# Designing a minibinder against a CDI immunity protein

The target is a CDI immunity protein domain-containing protein from Bacillales, possibly a single domain of it.

Target sequence: MQESKKEKLLKLYYSHIGDGYFLDALNKFSNRQGFGIEDIWCVFANEYKSWEEDYFGETGVAYYFDYPAVENDEVITLDEKSFYIYLLDASEDYLTRNPTDEQEVKKYLKIIKSKLNITQIK

Starting binder: SEEERRRKSQGLRELRRALFAYFPAGAEEIIAAARERFDAINDPAEIESLLERIMPGRDNVEELREILRQ

All structures and binding changes here are computed predictions, not observations.

## R to K at position 16, F to L at 20, D to E at 39

The starting binder is our first reference. Its R16 rests on target W41, its F20 covers target G36, I37, E38 and W41, and its D39 forms a salt bridge with target K49 and a hydrogen bond with W51.

There is reason to expect that these swaps weaken binding, so the reference stays. No reliable pose emerges, perhaps because leucine lacks the ring's broad face.

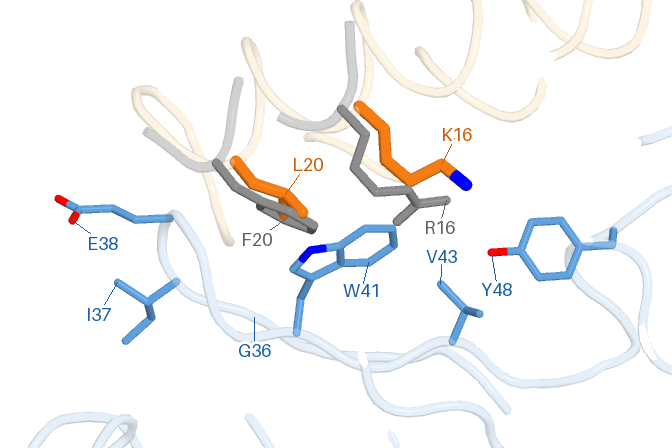
F to L at 20 and R to K at 16 near target W41, with old side chains gray, new ones orange and target residues blue. These views use one predicted model apiece and draw its polar contacts as dashes; a bond that most other predictions lack is treated as absent in the text.

## R to Q at position 16, F to Y at 20, A to R at 21, E to S at 28

Binder R16 and F20 share target W41, A21 grazes target E38, and E28 sits near the like-charged target E47.

In this variant, the predicted bond is stronger, and it becomes the reference. Q16 keeps target W41, Y20 lies against target F35, G36 and W41, R21 forms a salt bridge with target D39, and S28 touches target Q33. Adding an attraction while removing a repulsion probably suits this acidic surface.

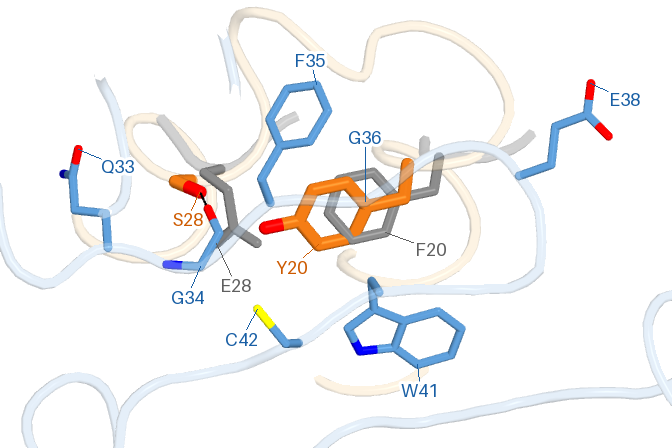
F to Y at 20 and E to S at 28 near target Q33, F35 and W41.

## S to H at position 9, R to V at 35, F to M at 38, D to Q at 39

Binder S9 and R35 hydrogen-bond to the target backbone at E53 and E47, respectively. R35 also pairs with target E52, while F38 and D39 engage target W51.

Following these swaps, the target is predicted to be bound far worse, with no dependable pose. Removing the charges that pair with target E52 and K49 may release this loop.

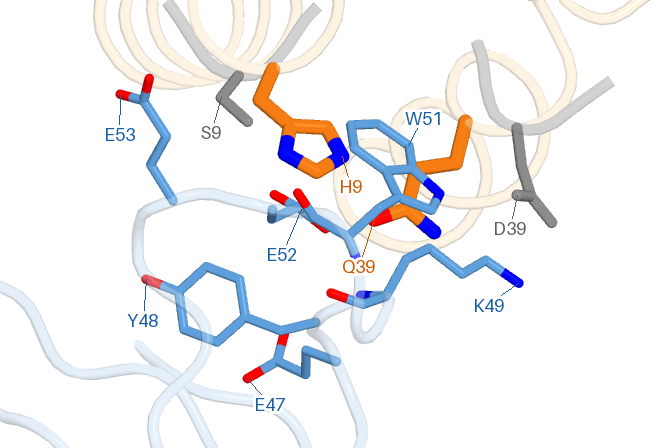
S to H at 9 and D to Q at 39, overlaid on the earlier pose, near target K49, W51 and E53.

## R to K at position 5, Q to V at 16, R to Q at 17, D to E at 39

Binder R5 touches target W51 and Q16 touches target W41. R17 and D39 pair with target D66 and K49, respectively.

We can expect binding to be about unchanged, and the reference stays. Each new residue keeps these partners, which may explain the tie, although Q17 holds target D66 through a hydrogen bond instead of a salt bridge.

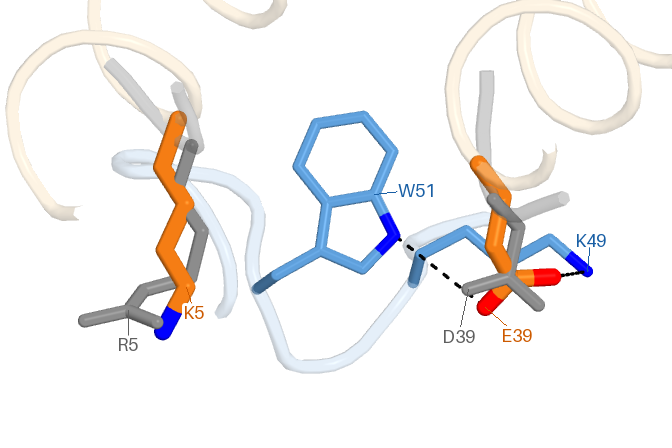
D to E at 39 and R to K at 5 beside target K49 and W51.

## Q to R at position 16, Y to F at 20, D to F at 39

Binder Q16 and Y20 lean on target W41, while D39 holds target K49 and W51.

In this variant, the computed bond is far weaker than in the reference, and the pose is uncertain. R16 and F20 both fit in the starting binder, so suspicion falls on F39, whose ring offers neither a charge nor an ordinary hydrogen-bond acceptor.

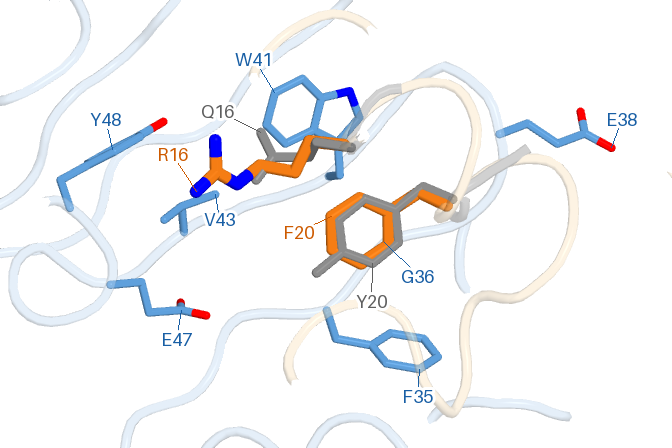
Y to F at 20 and Q to R at 16 near target F35, W41 and Y48.

## K to H at position 8, Y to L at 20, R to N at 21

Binder K8 lies against target W51, Y20 covers target F35, G36 and W41, and R21 pairs with target D39.

After these swaps, the target is expected to be held far less well. The binder cannot be placed reliably, possibly because it loses both a ring and a salt bridge.

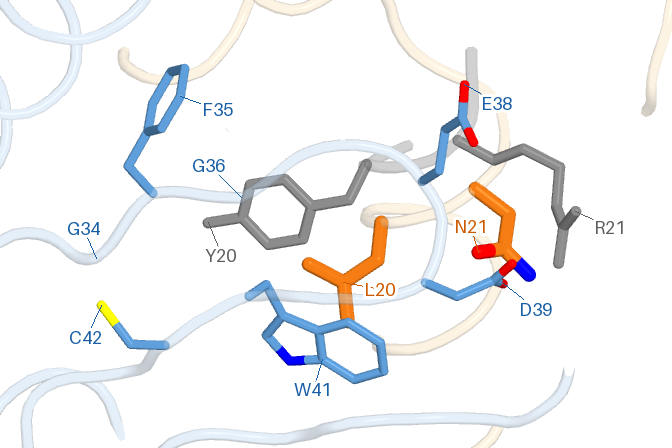
Y to L at 20 and R to N at 21, overlaid on the earlier pose, near target G36, D39 and W41.

## Q to L at position 16, R to K at 17, S to H at 28, R to H at 35

Binder Q16 and R17 touch target W41, S28 touches target Q33, and R35 reaches target E47, Y48 and E52.

There is reason to expect much weaker binding from these swaps. No trustworthy pose shows why, but a short, mostly neutral histidine seems a poor substitute for R35 opposite target E52.

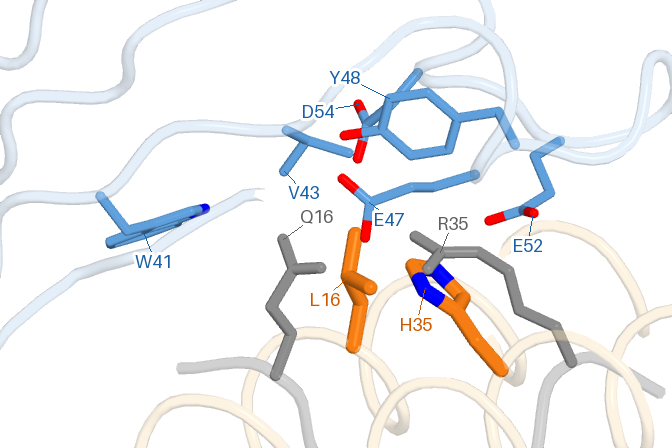
R to H at 35 and Q to L at 16, overlaid on the earlier pose, near target W41, E47 and E52.

## K to R at position 8, R to K at 13, A to D at 27, R to A at 58

Binder K8 rests on target W51, and R13 pairs with target E53 and D54. A27 and R58 have no lasting target contact.

Here the modelled bond is far weaker than in the reference, with no settled pose. Lysine may span neighbouring acids less well than arginine, and the binder's more negative charge could also hurt.

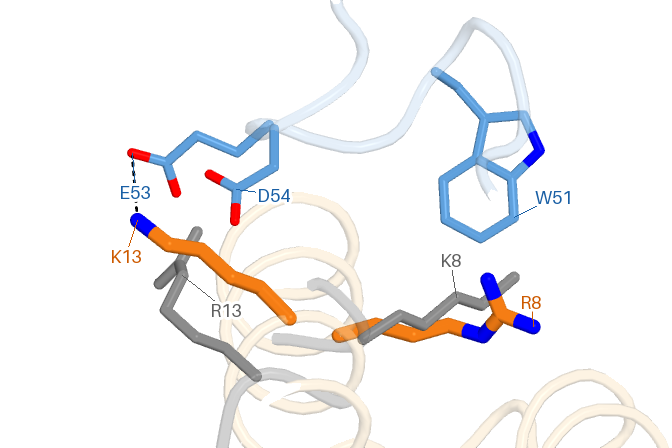
R to K at 13 and K to R at 8 near target W51, E53 and D54.

## A to S at position 25, E to D at 36, D to I at 39

The backbone of binder A25 hydrogen-bonds to target K28, while E36 and D39 both pair with target K49.

Following these swaps, predicted binding is far worse. S25 and D36 keep their partners, but I39 merely leans on target W51, and binder F38 loses that ring. Losing position 39's salt bridge and hydrogen bond is the likeliest cause.

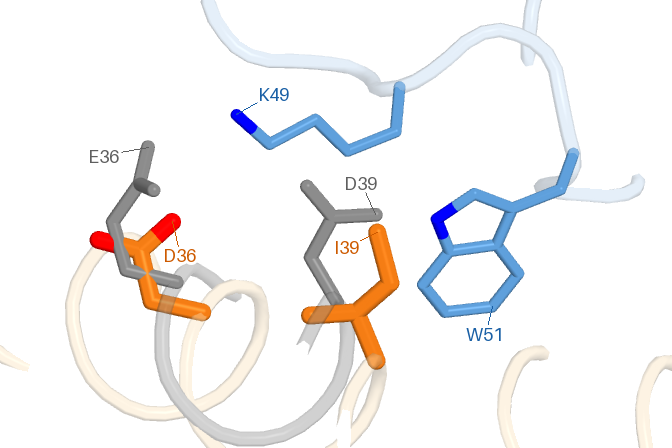
D to I at 39 and E to D at 36 beside target K49 and W51.

## R to K at position 17, D to E at 39, V to P at 61

Binder R17 contacts target W41 and D66, D39 holds target K49 and W51, and V61 has no steady partner.

We can expect these swaps to strengthen binding, and all carry forward. K17 keeps its salt bridge, and E39 retains the polar contacts while also resting on target W51, which binder F38 leaves. Binder Q16 gains a hydrogen bond to target Y48. Glutamate's reach may help, although it also appeared in the earlier tie.

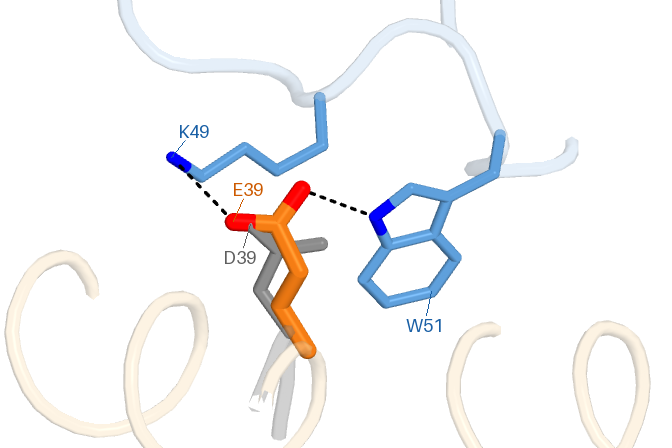
D to E at 39 beside target K49 and W51.

## G to E at position 26, E to D at 36, M to E at 55

Of these binder residues, only E36 steadily contacts the target, pairing with its K49.

In this variant, the predicted bond is stronger, making it the new reference. D36 keeps the salt bridge and the others gain no partner, so contacts do not explain the improvement. Replacing glycine might steady the second helix.

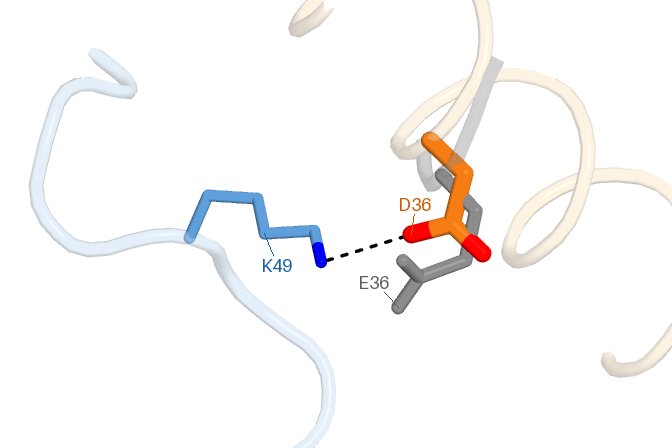
E to D at 36 beside target K49.

## R to I at position 6, P to S at 24, R to Y at 35

Binder R6 touches target E53, P24 touches target I37, and R35 lies along target E47, Y48, K49 and E52.

After these swaps, the target is predicted to be bound far worse, with no clear pose. Removing two positive charges beside an acidic loop may contribute, as may loosening the binder's own loop.

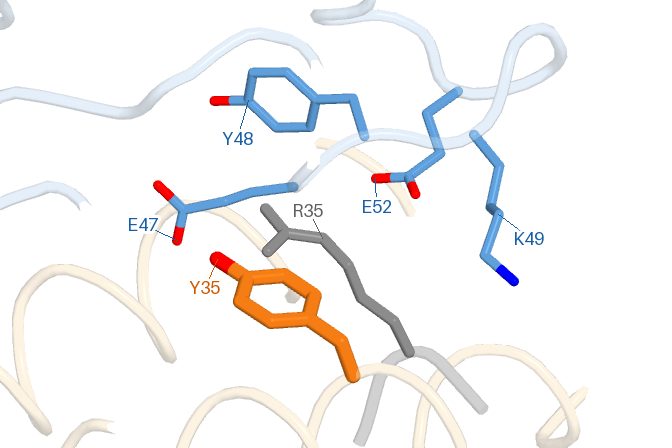
R to Y at 35 near target E47, Y48, K49 and E52.

## R to K at positions 13, 21 and 35, K to R at 17

Each forms salt bridges: binder R13 with target E53 and D54, K17 with target D66, R21 with target D39, and R35 with target E52.

There is reason to expect far weaker binding, despite the unchanged charge. K13 loses target E53, K21 loses target D39, and K35 loses target Y48, while R17 keeps its bridge. Arginine's broad, branched tip apparently supplies something that charge alone cannot.

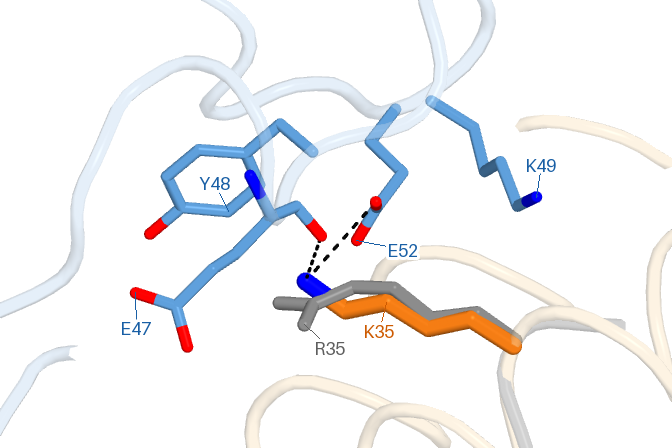
R to K at 35 near target E47, Y48 and E52.

## Y to F at position 20, D to E at 36, F to R at 38

Binder Y20 now hydrogen-bonds to the backbone of target G34, D36 pairs with target K49, and F38 only brushes target W51.

In this variant, the computed bond is far weaker than in the reference, and the pose is unresolved. E36 was tolerated earlier, which points toward the missing hydroxyl or the new charge at 38.

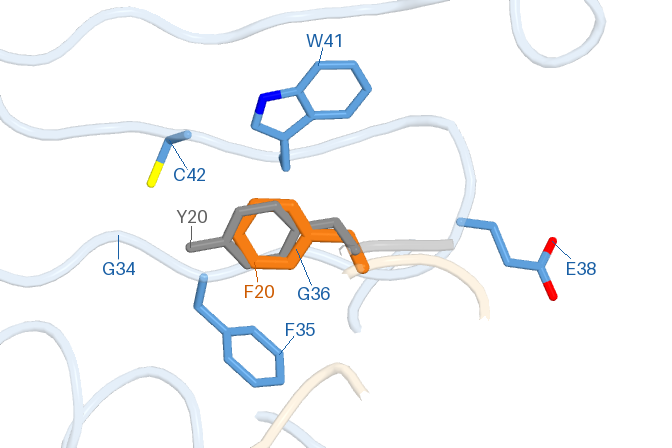
Y to F at 20 near target G34, F35 and W41.

## L to V at position 12, R to H at 13, K to R at 17

Binder L12 sits against target W51 and E52, R13 bridges target E53 and D54, and K17 pairs with target D66.

Following these swaps, the target is expected to be bound much worse. R17 keeps its salt bridge, but V12 scarcely reaches its partners and H13 makes only a hydrogen bond to target D54. The shorter side chains probably loosen the grip on this loop.

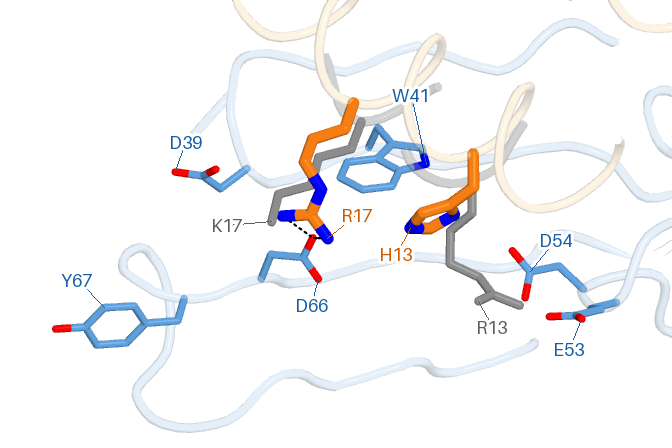
K to R at 17 and R to H at 13 near target E53, D54 and D66.

## K to R at position 17, Y to F at 20, E to Y at 39

Binder K17 pairs with target D66, Y20 hydrogen-bonds to target G34, and E39 holds target K49 and W51.

We can expect these swaps to weaken binding greatly. R17 keeps its bridge, but F20 lacks the bond to target G34 and Y39 simply rests on target W51. Ring contact seems unable to replace the lost polar interactions.

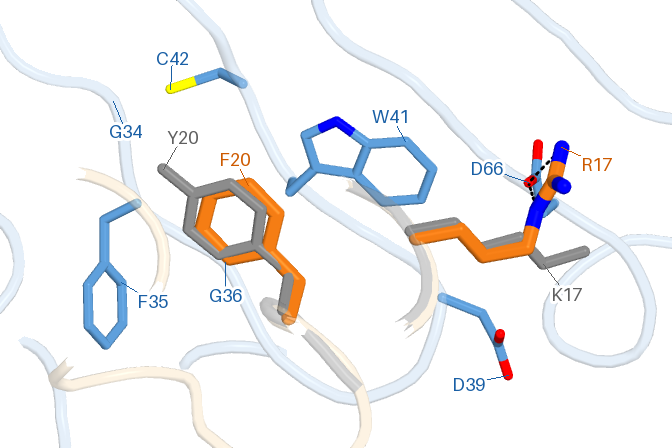
Y to F at 20 and K to R at 17 near target G34, W41 and D66.

## Q to R at position 16, Y to K at 22, G to A at 57

Binder Q16 touches target W41 and hydrogen-bonds to target Y48. Y22 and G57 make no regular target contact.

In this variant, the predicted bond is stronger, and it becomes the reference. R16 lies against target W41 and Y48, hydrogen-bonds to the target's E47 backbone and pairs with target E52. Binder Y20 gains target V43, loses its hydrogen bond to target G34 and shifts its backbone bond from target E38 to I37, while binder K17 loses its salt bridge. R16's network plausibly drives the gain, though no variant isolates it.

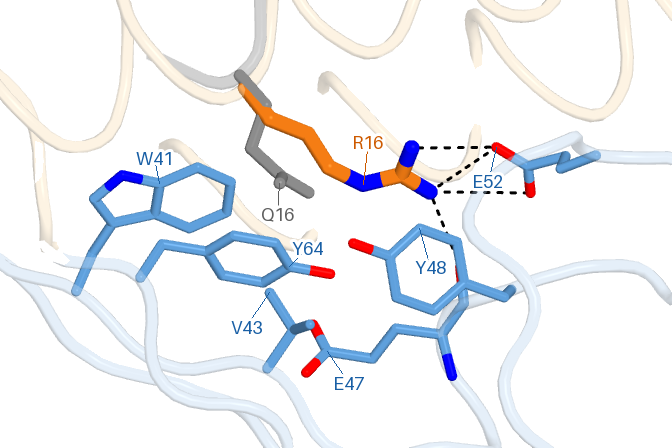
Q to R at 16 among target W41, E47, Y48 and E52.

## L to R at position 12, Y to T at 20, E to Y at 39

Binder L12 and E39 both touch target W51, while Y20 covers target G34 to G36, W41 and V43.

After these swaps, modelled binding is far worse than with the reference, and no convincing pose remains. Threonine is probably too small for the tyrosine's site, and the acid at 39 is gone again.

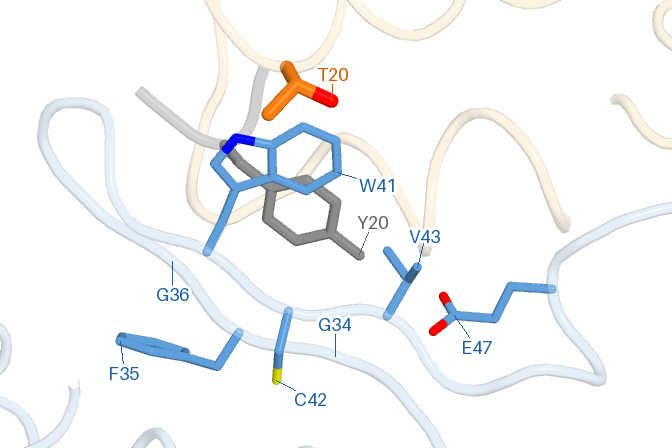
Y to T at 20, overlaid on the earlier pose, near target F35, W41 and V43.

## L to P at position 12, R to Y at 21, E to D at 39

Binder L12 touches target W51 and E52, R21 pairs with target D39, and E39 holds target K49 and W51.

There is reason to expect far weaker binding, so the reference stands. P12 only grazes target E52, Y21 leans on target E38 without a salt bridge, and binder D39 merely touches target W51. Since aspartate served earlier, a proline-distorted helix or the lost arginine is the likelier cause.

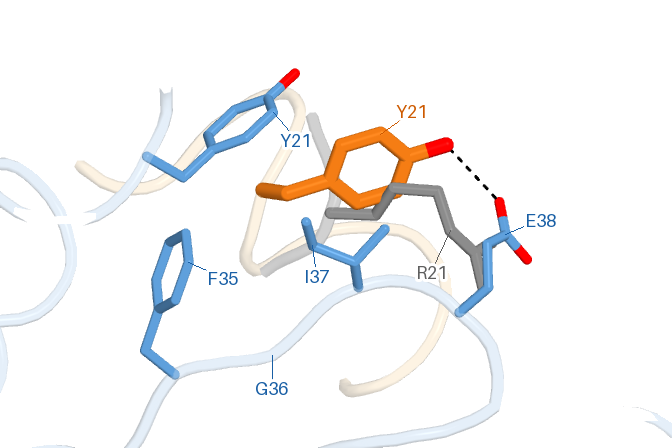
R to Y at binder position 21 near target I37 and E38, with the old binder overlaid on the new pose.

## What this target wants

The best design comes from the swaps Q to R at position 16, Y to K at 22 and G to A at 57. It also inherits K17, Y20, R21, E26, S28, D36, E39, E55 and P61, and is predicted to bind far better than the start.

Final binder: SEEERRRKSQGLRELRKALYRKFPAEASEIIAAARDRFEAINDPAEIESLLERIEPARDNPEELREILRQ

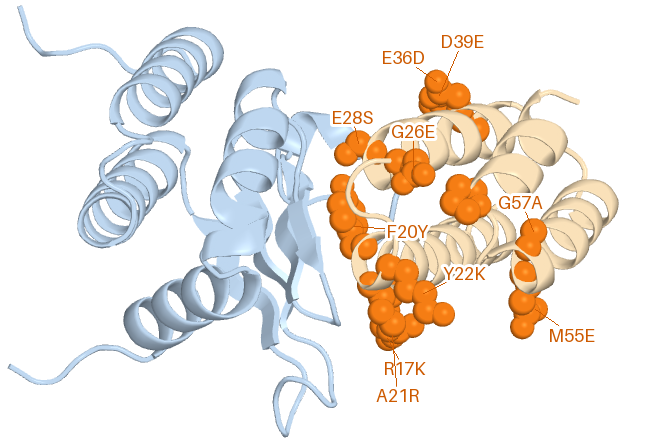
The final complex, with the target pale blue, the binder pale orange and side chains that differ from the start as orange spheres.

The predictions favor tyrosine at binder position 20, covering target G34 to G36, W41 and V43. They favor arginines at 13, 16 and 21, facing the target's acidic loops, and another at 35, reaching the backbone of target E47. Around target W51 they favor leucine at 12 and an acid at 39, glutamate in the best design, which also pairs with target K49. A small, neutral serine at 28 avoids repelling target E47.

They argue against replacing the arginines at 13, 21 and 35, even with lysine, and against trimming Y20, replacing L12 or putting an uncharged residue at 39. Because every variant combines several swaps, these preferences remain inferences from recurring patterns.